Mutations in a minibinder against a Fis family transcriptional regulator

The target was a Fis family transcriptional regulator from Burkholderiales, possibly a single domain of it. Its binding site combined a helical surface with a neighbouring region of strands and loops.

Target sequence: MAGAAAPRHAPPHAVRIRPATLQDAAHLPAIEQSAAGLFRGAAGLEWLADSPGMAPAEHGRLILRGAVWVAEAAPGHLAGFLDAEVFGQELHLWELSVHTDWQRMGIGTRLIQAAQEHAATQGLAALTLTTFADLPWSAPAYARLGFRPVSPPGPRLQGVMDVEAAHGLPMERRVAMRMGVNRPAM

Starting 70-residue minibinder: LDGLTDEQVLAILIAIMKNLKERMKGNKDMEDKVDDYMARMRNAGSIQEAIDLFIDFVEKERRPYILYRQ

The two are predicted to dock like this:
């Protein structure tokens, strides 16, 4: 036997979903870069795999607002993150990334669930996002979680999509989506 | 900020700003803006003021150029 190999990562049930701390900001770009590798198999979107991702400064801003979650596989080892920001009565999800080694283990769903619980606790009406309409891990995945298309997107979401257009995203492939949040005080 | 002292928070935010400055190497205008904000953050009268400066910088100078790929 050529020596024991350590497991690559913890079992999915050992992963802890928690609010991000400011120390996490520097570690998130590598997770996004790993997750962006999914675009290498997405016809017409391959350029996104190598595009610059979000810098630690933007993660830091969002962490200071109390709207970022991480999936911690072990102390100091992050498997994924969700960046979000409140606009009025809506919690907008900016970026959800799960490291390729941890994908398809339910971690993205658990990160979304943490955001849902937060929005409910804060009395927010909904979660919103923009995503690709036809990639399996994009709008179809969010639809299974209860997100529905918003058409037309309204001024705030249109503003988000205008920025995406300015960056060269093919807007015929982008969709705004919304999921209502059940408030706890009924 | 849970479990972090004000000194630790400031150090982390300054490290983030230094990283941004290195990524903007060659863009003199942006390098100067980063330096100005770091100096103001270090001289802030409270950690909340330093945090507000950091957020202001990111929102005004960097956020318009961020692509969210989701």
């Amino acid at each position: 036997m050529a020596g024991a190999a350590a497991p690559r990562h913890a079992p999915p049930h050992a992963v802890r979903i928690r609010p991000a701390t400011l120390q996490d900001a520097a570690h998130l770009p590598a997770i996004e870069q790993s997750a962006a590798g999914l675009f290498r198999g997405a016809a017409g979107l391959e350029w996104l795999a190598d595009s610059p991702g979000m810098a630690p400064a933007e993660h830091g801003r969002l962490i200071l607002r109390g709207a970022v979650w991480v999936a911690e596989a072990a102390p100091g080892h992050l498997a994924g993150f969700l960046d979000a920001e409140v606009f009025g009565q809506e919690l907008h999800l900016w970026e959800l990334s799960v490291h390729t080694d941890w994908q398809r283990m339910g971690i993205g769903t658990r990160l979304i669930q943490a955001a849902q619980e937060h929005a409910a606790t804060q009395g927010l009406a909904a979660l919103t996002l923009t995503t690709f309409a036809d990639l399996p891990w994009s709008a179809p995945a969010y639809a299974r979680l209860g997100f529905r298309p918003v058409s037309p997107p309204g001024p705030r979401l249109q503003g988000v999509m205008d920025v995406e257009a300015a960056h060269g995203l093919p807007m015929e492939r982008r969709v705004a989506m919304r999921m209502g949040v059940n408030r706890p005080a009924m | 900020l849970d479990g972090l002292t004000d000194e630790q928070v400031l150090a982390i935010l300054i490290a983030i700003m230094k990283n941004l400055k290195e990524r903007m190497k060659g863009n003199k205008d942006m390098e100067d803006k980063v330096d100005d904000y770091m100096a103001r953050m270090r001289n802030a009268g409270s950690i909340q003021e330093a945090i507000d400066l950091f957020i202001d910088f990111v929102e005004k100078e960097r956020r318009p150029y961020i692509l969210y790929r989701q």

All structures and binding outcomes described here were computational predictions, and none was measured experimentally. In the starting complex, binder helices 1 and 3 lay against target L22, Q23 and the helix spanning P56 to R65. The binder's C-terminal loop reached toward target E32, L48, W94, E95 and H167. Each design was compared with its parent, the best design up to that point.

The first design carried R69→Y in the C-terminal loop. Binder R69 had contacted target E32 and L48, forming a salt bridge with E32 and hydrogen bonds to the backbone of L48 and S51. The design was a far poorer predicted binder and was set aside. The binder shifted position, Y69 lay against target E95, L96, T131 and Y142, and binder R63 lost its salt bridge to target E85. Tyrosine probably could not replace a group that supplied both positive charge and several hydrogen-bond donors.

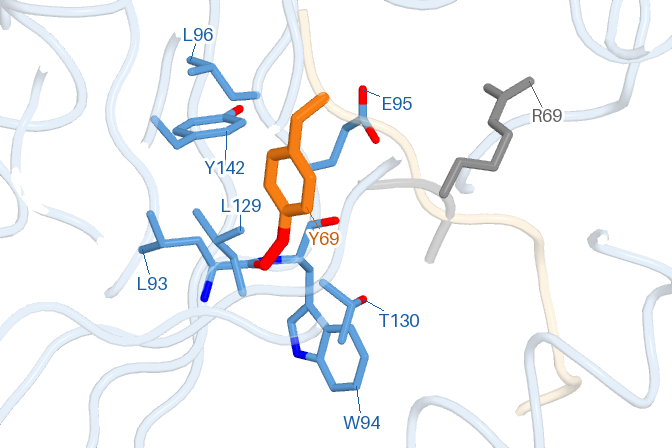
R69→Y near target E95, L96 and Y142, with the old binder overlaid on the new pose, the old side chain gray, the new one orange and target residues blue. These views use one predicted model apiece and draw its polar contacts as dashes; the text counts only contacts that most of the models share.

N19→D altered a helix 1 residue that had only grazed target P56. This design outperformed the parent in silico and took its place. D19 sat more fully against P56, although binder L1 left target L64 and binder Q70 lost a hydrogen bond to the target L96 backbone. The closer fit may have helped, but the contacts did not explain why a negative charge was favored.

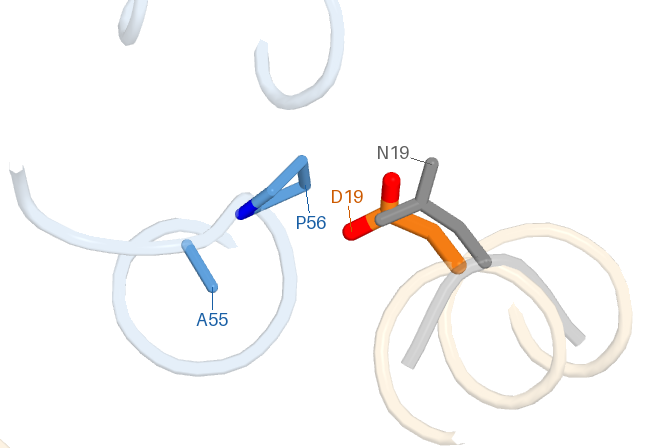
N19→D beside target A55 and P56.

F54→W + Y68→F changed two aromatic residues. Binder F54, in helix 3, had rested on target A57, G60 and L64, while loop residue Y68 had touched target M54 and W94 and hydrogen-bonded to E58. The design underperformed by a wide margin in silico, and it could not be placed reliably on the target. Tryptophan may have been too bulky against the target helix, or the missing tyrosine hydroxyl may have mattered; the two effects were not separated.

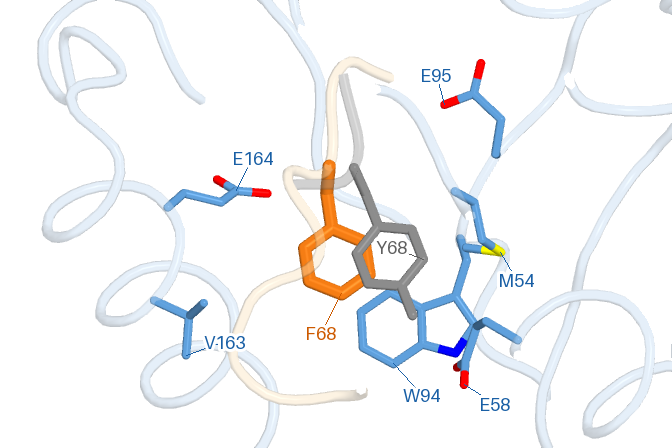
Y68→F with target M54, E58, W94 and E95.

In R63→Y + Y68→M, the same tyrosine was replaced along with binder R63, a helix 3 residue with no consistent target partner in the parent. Predicted binding was essentially unchanged, and the parent was kept. Y63 met target V163 and made a backbone hydrogen bond to H167, while M68 retained only target W94. The hydrogen bond to E58 therefore seemed dispensable, unless the new contacts offset its loss.

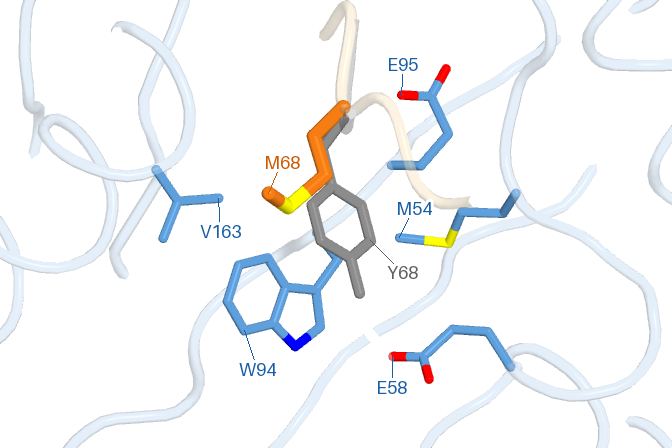
Y68→M with target M54, E58, W94 and V163.

I51→V shortened a helix 3 side chain that had leaned on target L64. The design matched the parent in silico and was not adopted. Valine still reached L64, suggesting that the extra carbon of isoleucine added little.

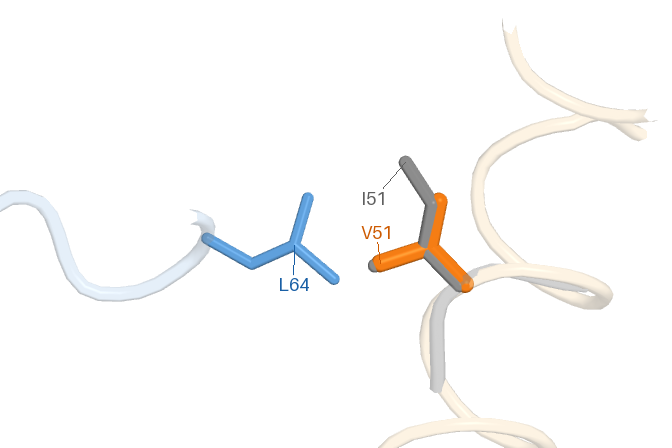
I51→V next to target L64.

I55→W + V58→I enlarged two helix 3 residues. Binder I55 had contacted target R61 and L64, and binder V58 had contacted target A57 and R61. The result was a much poorer predicted binder, with no dependable bound arrangement. Added bulk plausibly prevented the helices from meeting closely, though neither mutation could be blamed alone.

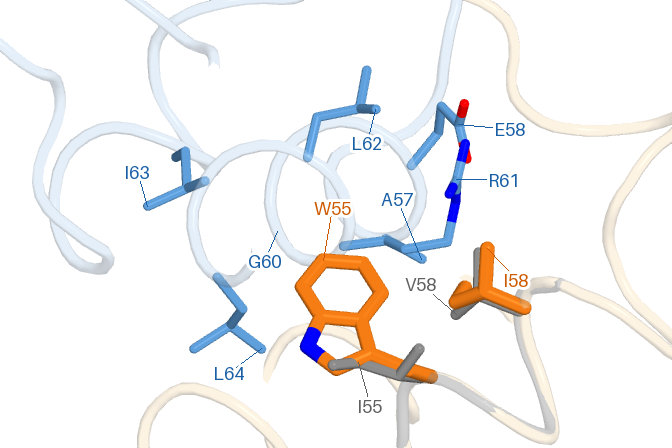
I55→W + V58→I overlaid on the parent's pose, with target A57, R61 and L64.

L67→N replaced a loop leucine that had nestled against target W47, H167 and L169. This design underperformed the parent in silico. N67 instead hydrogen-bonded to target E95, and binder Y68 lost contact with target M54. The new polar interaction apparently did not make up for leaving a largely hydrophobic patch uncovered.

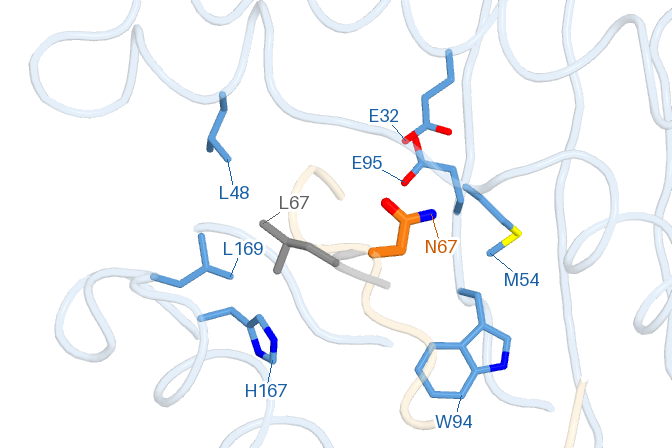
L67→N among target E95, H167 and L169.

I55→Y + Y68→R changed the binder isoleucine lying on target R61 and L64 and the tyrosine engaging target M54, E58 and W94. It was a poorer predicted binder than the parent. Y55 hydrogen-bonded to target R61 and R65 but no longer touched L64, and binder E59 lost its salt bridge to R65. R68 left the tyrosine's partners for target L48. Lost hydrophobic contact at either position, or the broken salt bridge, could have accounted for the decline.

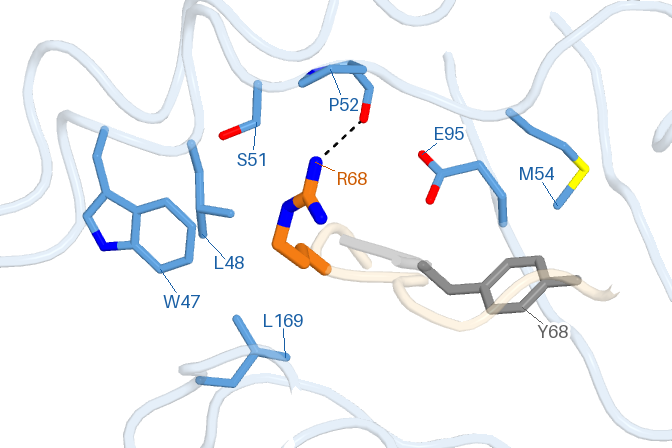
Y68→R near target L48, M54 and E95.

P64→D affected the end of helix 3, where the proline had made only glancing contact with target H167. The design performed on a par with the parent in silico, so proline stayed. Aspartate was just as peripheral, which probably explained the tolerance.

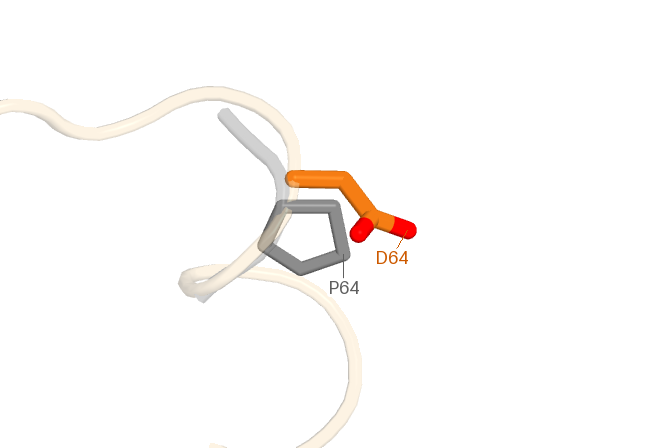
P64→D, with no target residue near enough to be drawn.

I55→L exchanged the binder residue against target R61 and L64 for its isomer. This gave a comparable predicted binder, and the parent was retained. L55 preserved both contacts, and binder Q70 gained one with target W94. Together with the tryptophan and tyrosine designs, this suggested that a medium aliphatic side chain suited the position, whatever its branching.

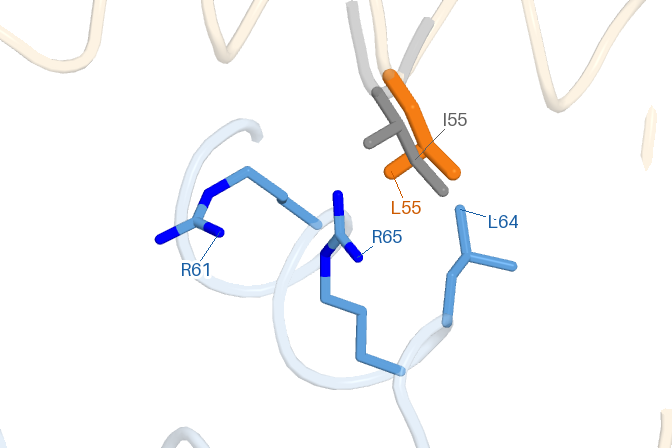
I55→L with target R61, L64 and R65.

V58→I + R69→W combined changes in helix 3 and the loop. Binder V58 had touched target A57 and R61. Binder R69 had paired with target E32, contacted F39 and hydrogen-bonded with L48, S51 and E95. The design underperformed in silico. I58 kept the valine's partners, whereas W69 lay on target L48 and L169 without the polar network, and binder Q70 lost its backbone hydrogen bond to target R174. Loss of the arginine was the likelier cause, in line with R69→Y, although a cost from I58 was not excluded.

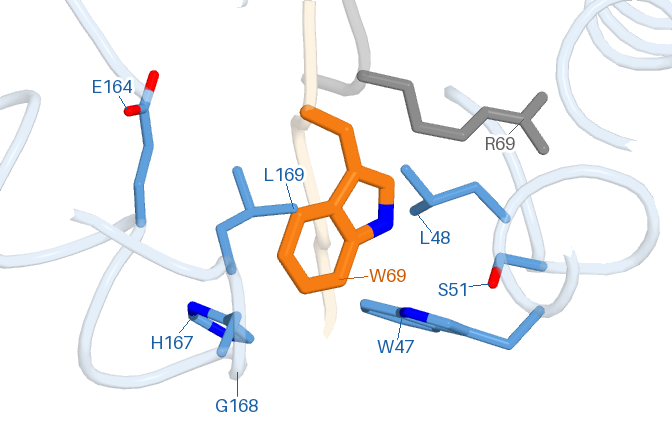
R69→W near target L48, S51 and L169.

E59→F replaced a helix 3 glutamate that had formed salt bridges with target R61 and R65 while sitting near the like-charged target E85. The design was a poorer predicted binder. F59 still touched R61, but the salt bridges were gone, as was the bond between binder Q70 and target R174. The glutamate's attraction to the arginines appeared to outweigh any repulsion from E85.

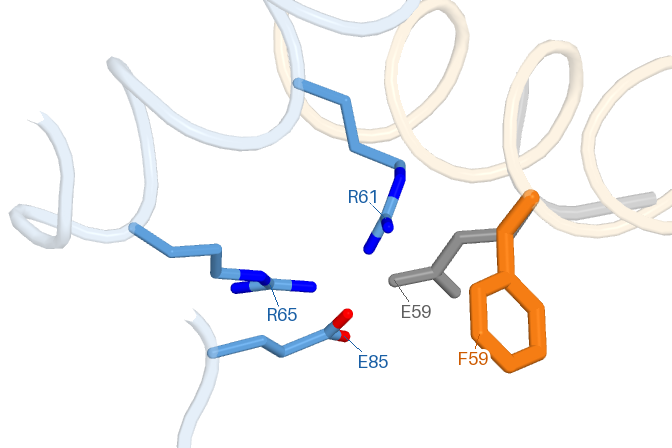
E59→F with target R61, R65 and E85.

I16→F + R62→F introduced a phenylalanine into each interface helix. Binder I16 had contacted target P56 and A57, and binder R62 had formed a salt bridge with target E58 while lying against the positively charged target R61. This design was a better predicted binder and became the parent. F16 kept the isoleucine's partners and extended to target L22, A25 and G60, while F62 met target A55. Binder D2 also reached target T21, and binder R23 hydrogen-bonded to the target G53 backbone, although binder F54 and V58 gave up some contact. Fuller hydrophobic packing, relief of charge repulsion, or both may have produced the gain.

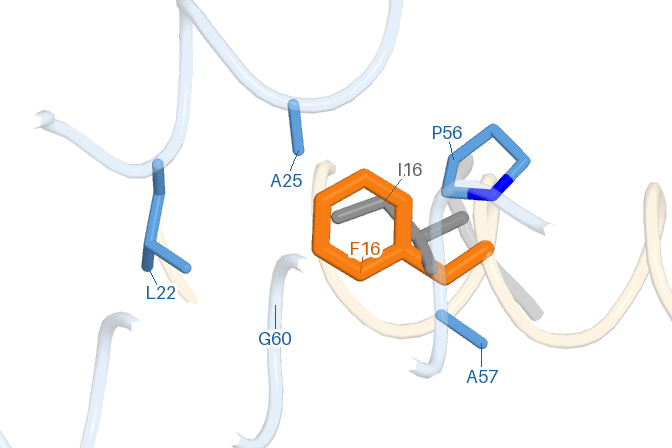
I16→F among target L22, A25, P56, A57 and G60.

F16→L + F62→L replaced both new rings, the first spanning target L22, A25, P56, A57 and G60 and the second resting on target A55. The design was about level with the parent in silico, and the phenylalanines were kept. L16 held A25, P56 and A57, while L62 only skimmed the target and binder F54 regained target G60. Aromatic rings thus seemed unnecessary, and the earlier gain may have come from features both designs shared, such as reaching A25 or lacking binder R62.

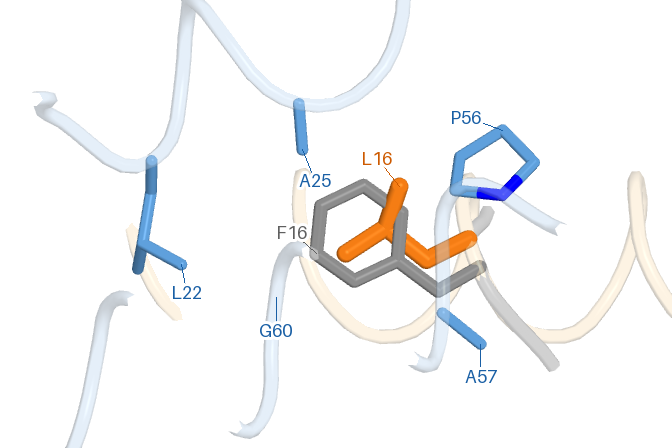
F16→L with target L22, A25, P56, A57 and G60.

L13→F + L67→Y enlarged a helix 1 leucine that had scarcely reached target L64 and the loop leucine on target H167 and L169. The design greatly underperformed the parent in silico. F13 settled against L64, and Y67 added target L48 to the leucine's partners. Meanwhile, binder D2, I51 and F54 lost contact with target T21, L64 and R61, respectively. F13 may have crowded helix 3, but the contacts did not clearly explain so large a drop or assign it to one mutation.

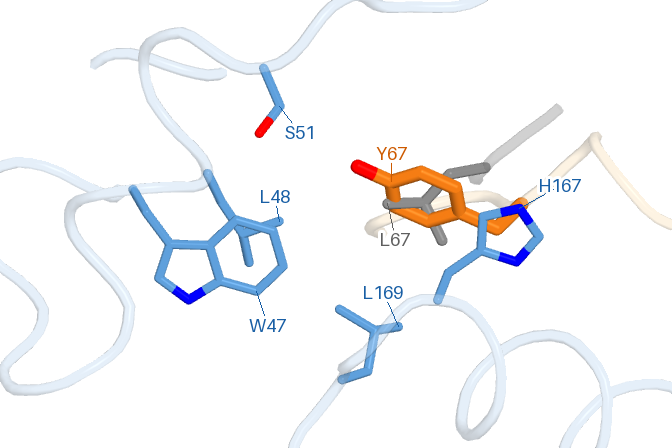
L67→Y near target L48, H167 and L169.

The best design overall carried I16→F + N19→D + R62→F. It was a far better predicted binder than the starting design, and its interface was modelled with confidence.

Final sequence: LDGLTDEQVLAILIAFMKDLKERMKGNKDMEDKVDDYMARMRNAGSIQEAIDLFIDFVEKEFRPYILYRQ

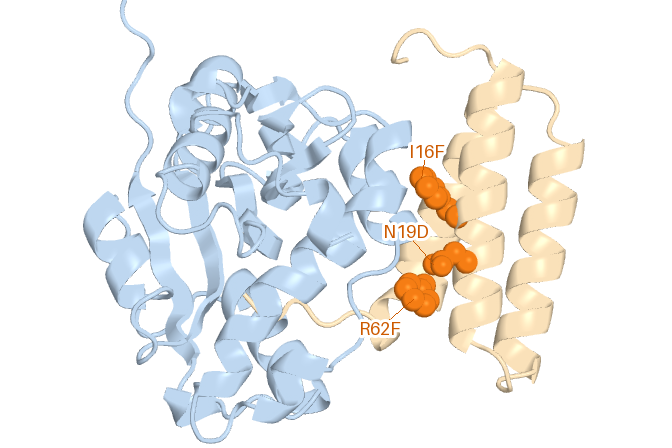
The final complex, with the target pale blue, the binder pale orange and side chains that differ from the start shown as orange spheres.

Overall, the predictions favored a hydrophobic binder face against target P56 to L64, flanked by matching charges. That face accommodated isoleucine or valine at binder position 51 and isoleucine or leucine at 55, alongside F54 and V58, with E59 pairing with target R61 and R65. Aspartate was preferred to asparagine at binder position 19, and paired phenylalanines or leucines served at 16 and 62. In the binder's loop, the predictions favored leucine at 67 against target H167 and L169, and especially arginine at 69 for target E32 and the backbone of L48 and S51. Binder Y68 and Q70 engaged the target strands, although Y68 was never varied alone and Q70 was not varied at all. The predictions argued against aromatic replacements for binder E59 or R69 and against asparagine at 67. Larger aromatics at binder positions 13, 54, 55 and 67 also looked unfavorable, with less certainty because each came with a second mutation.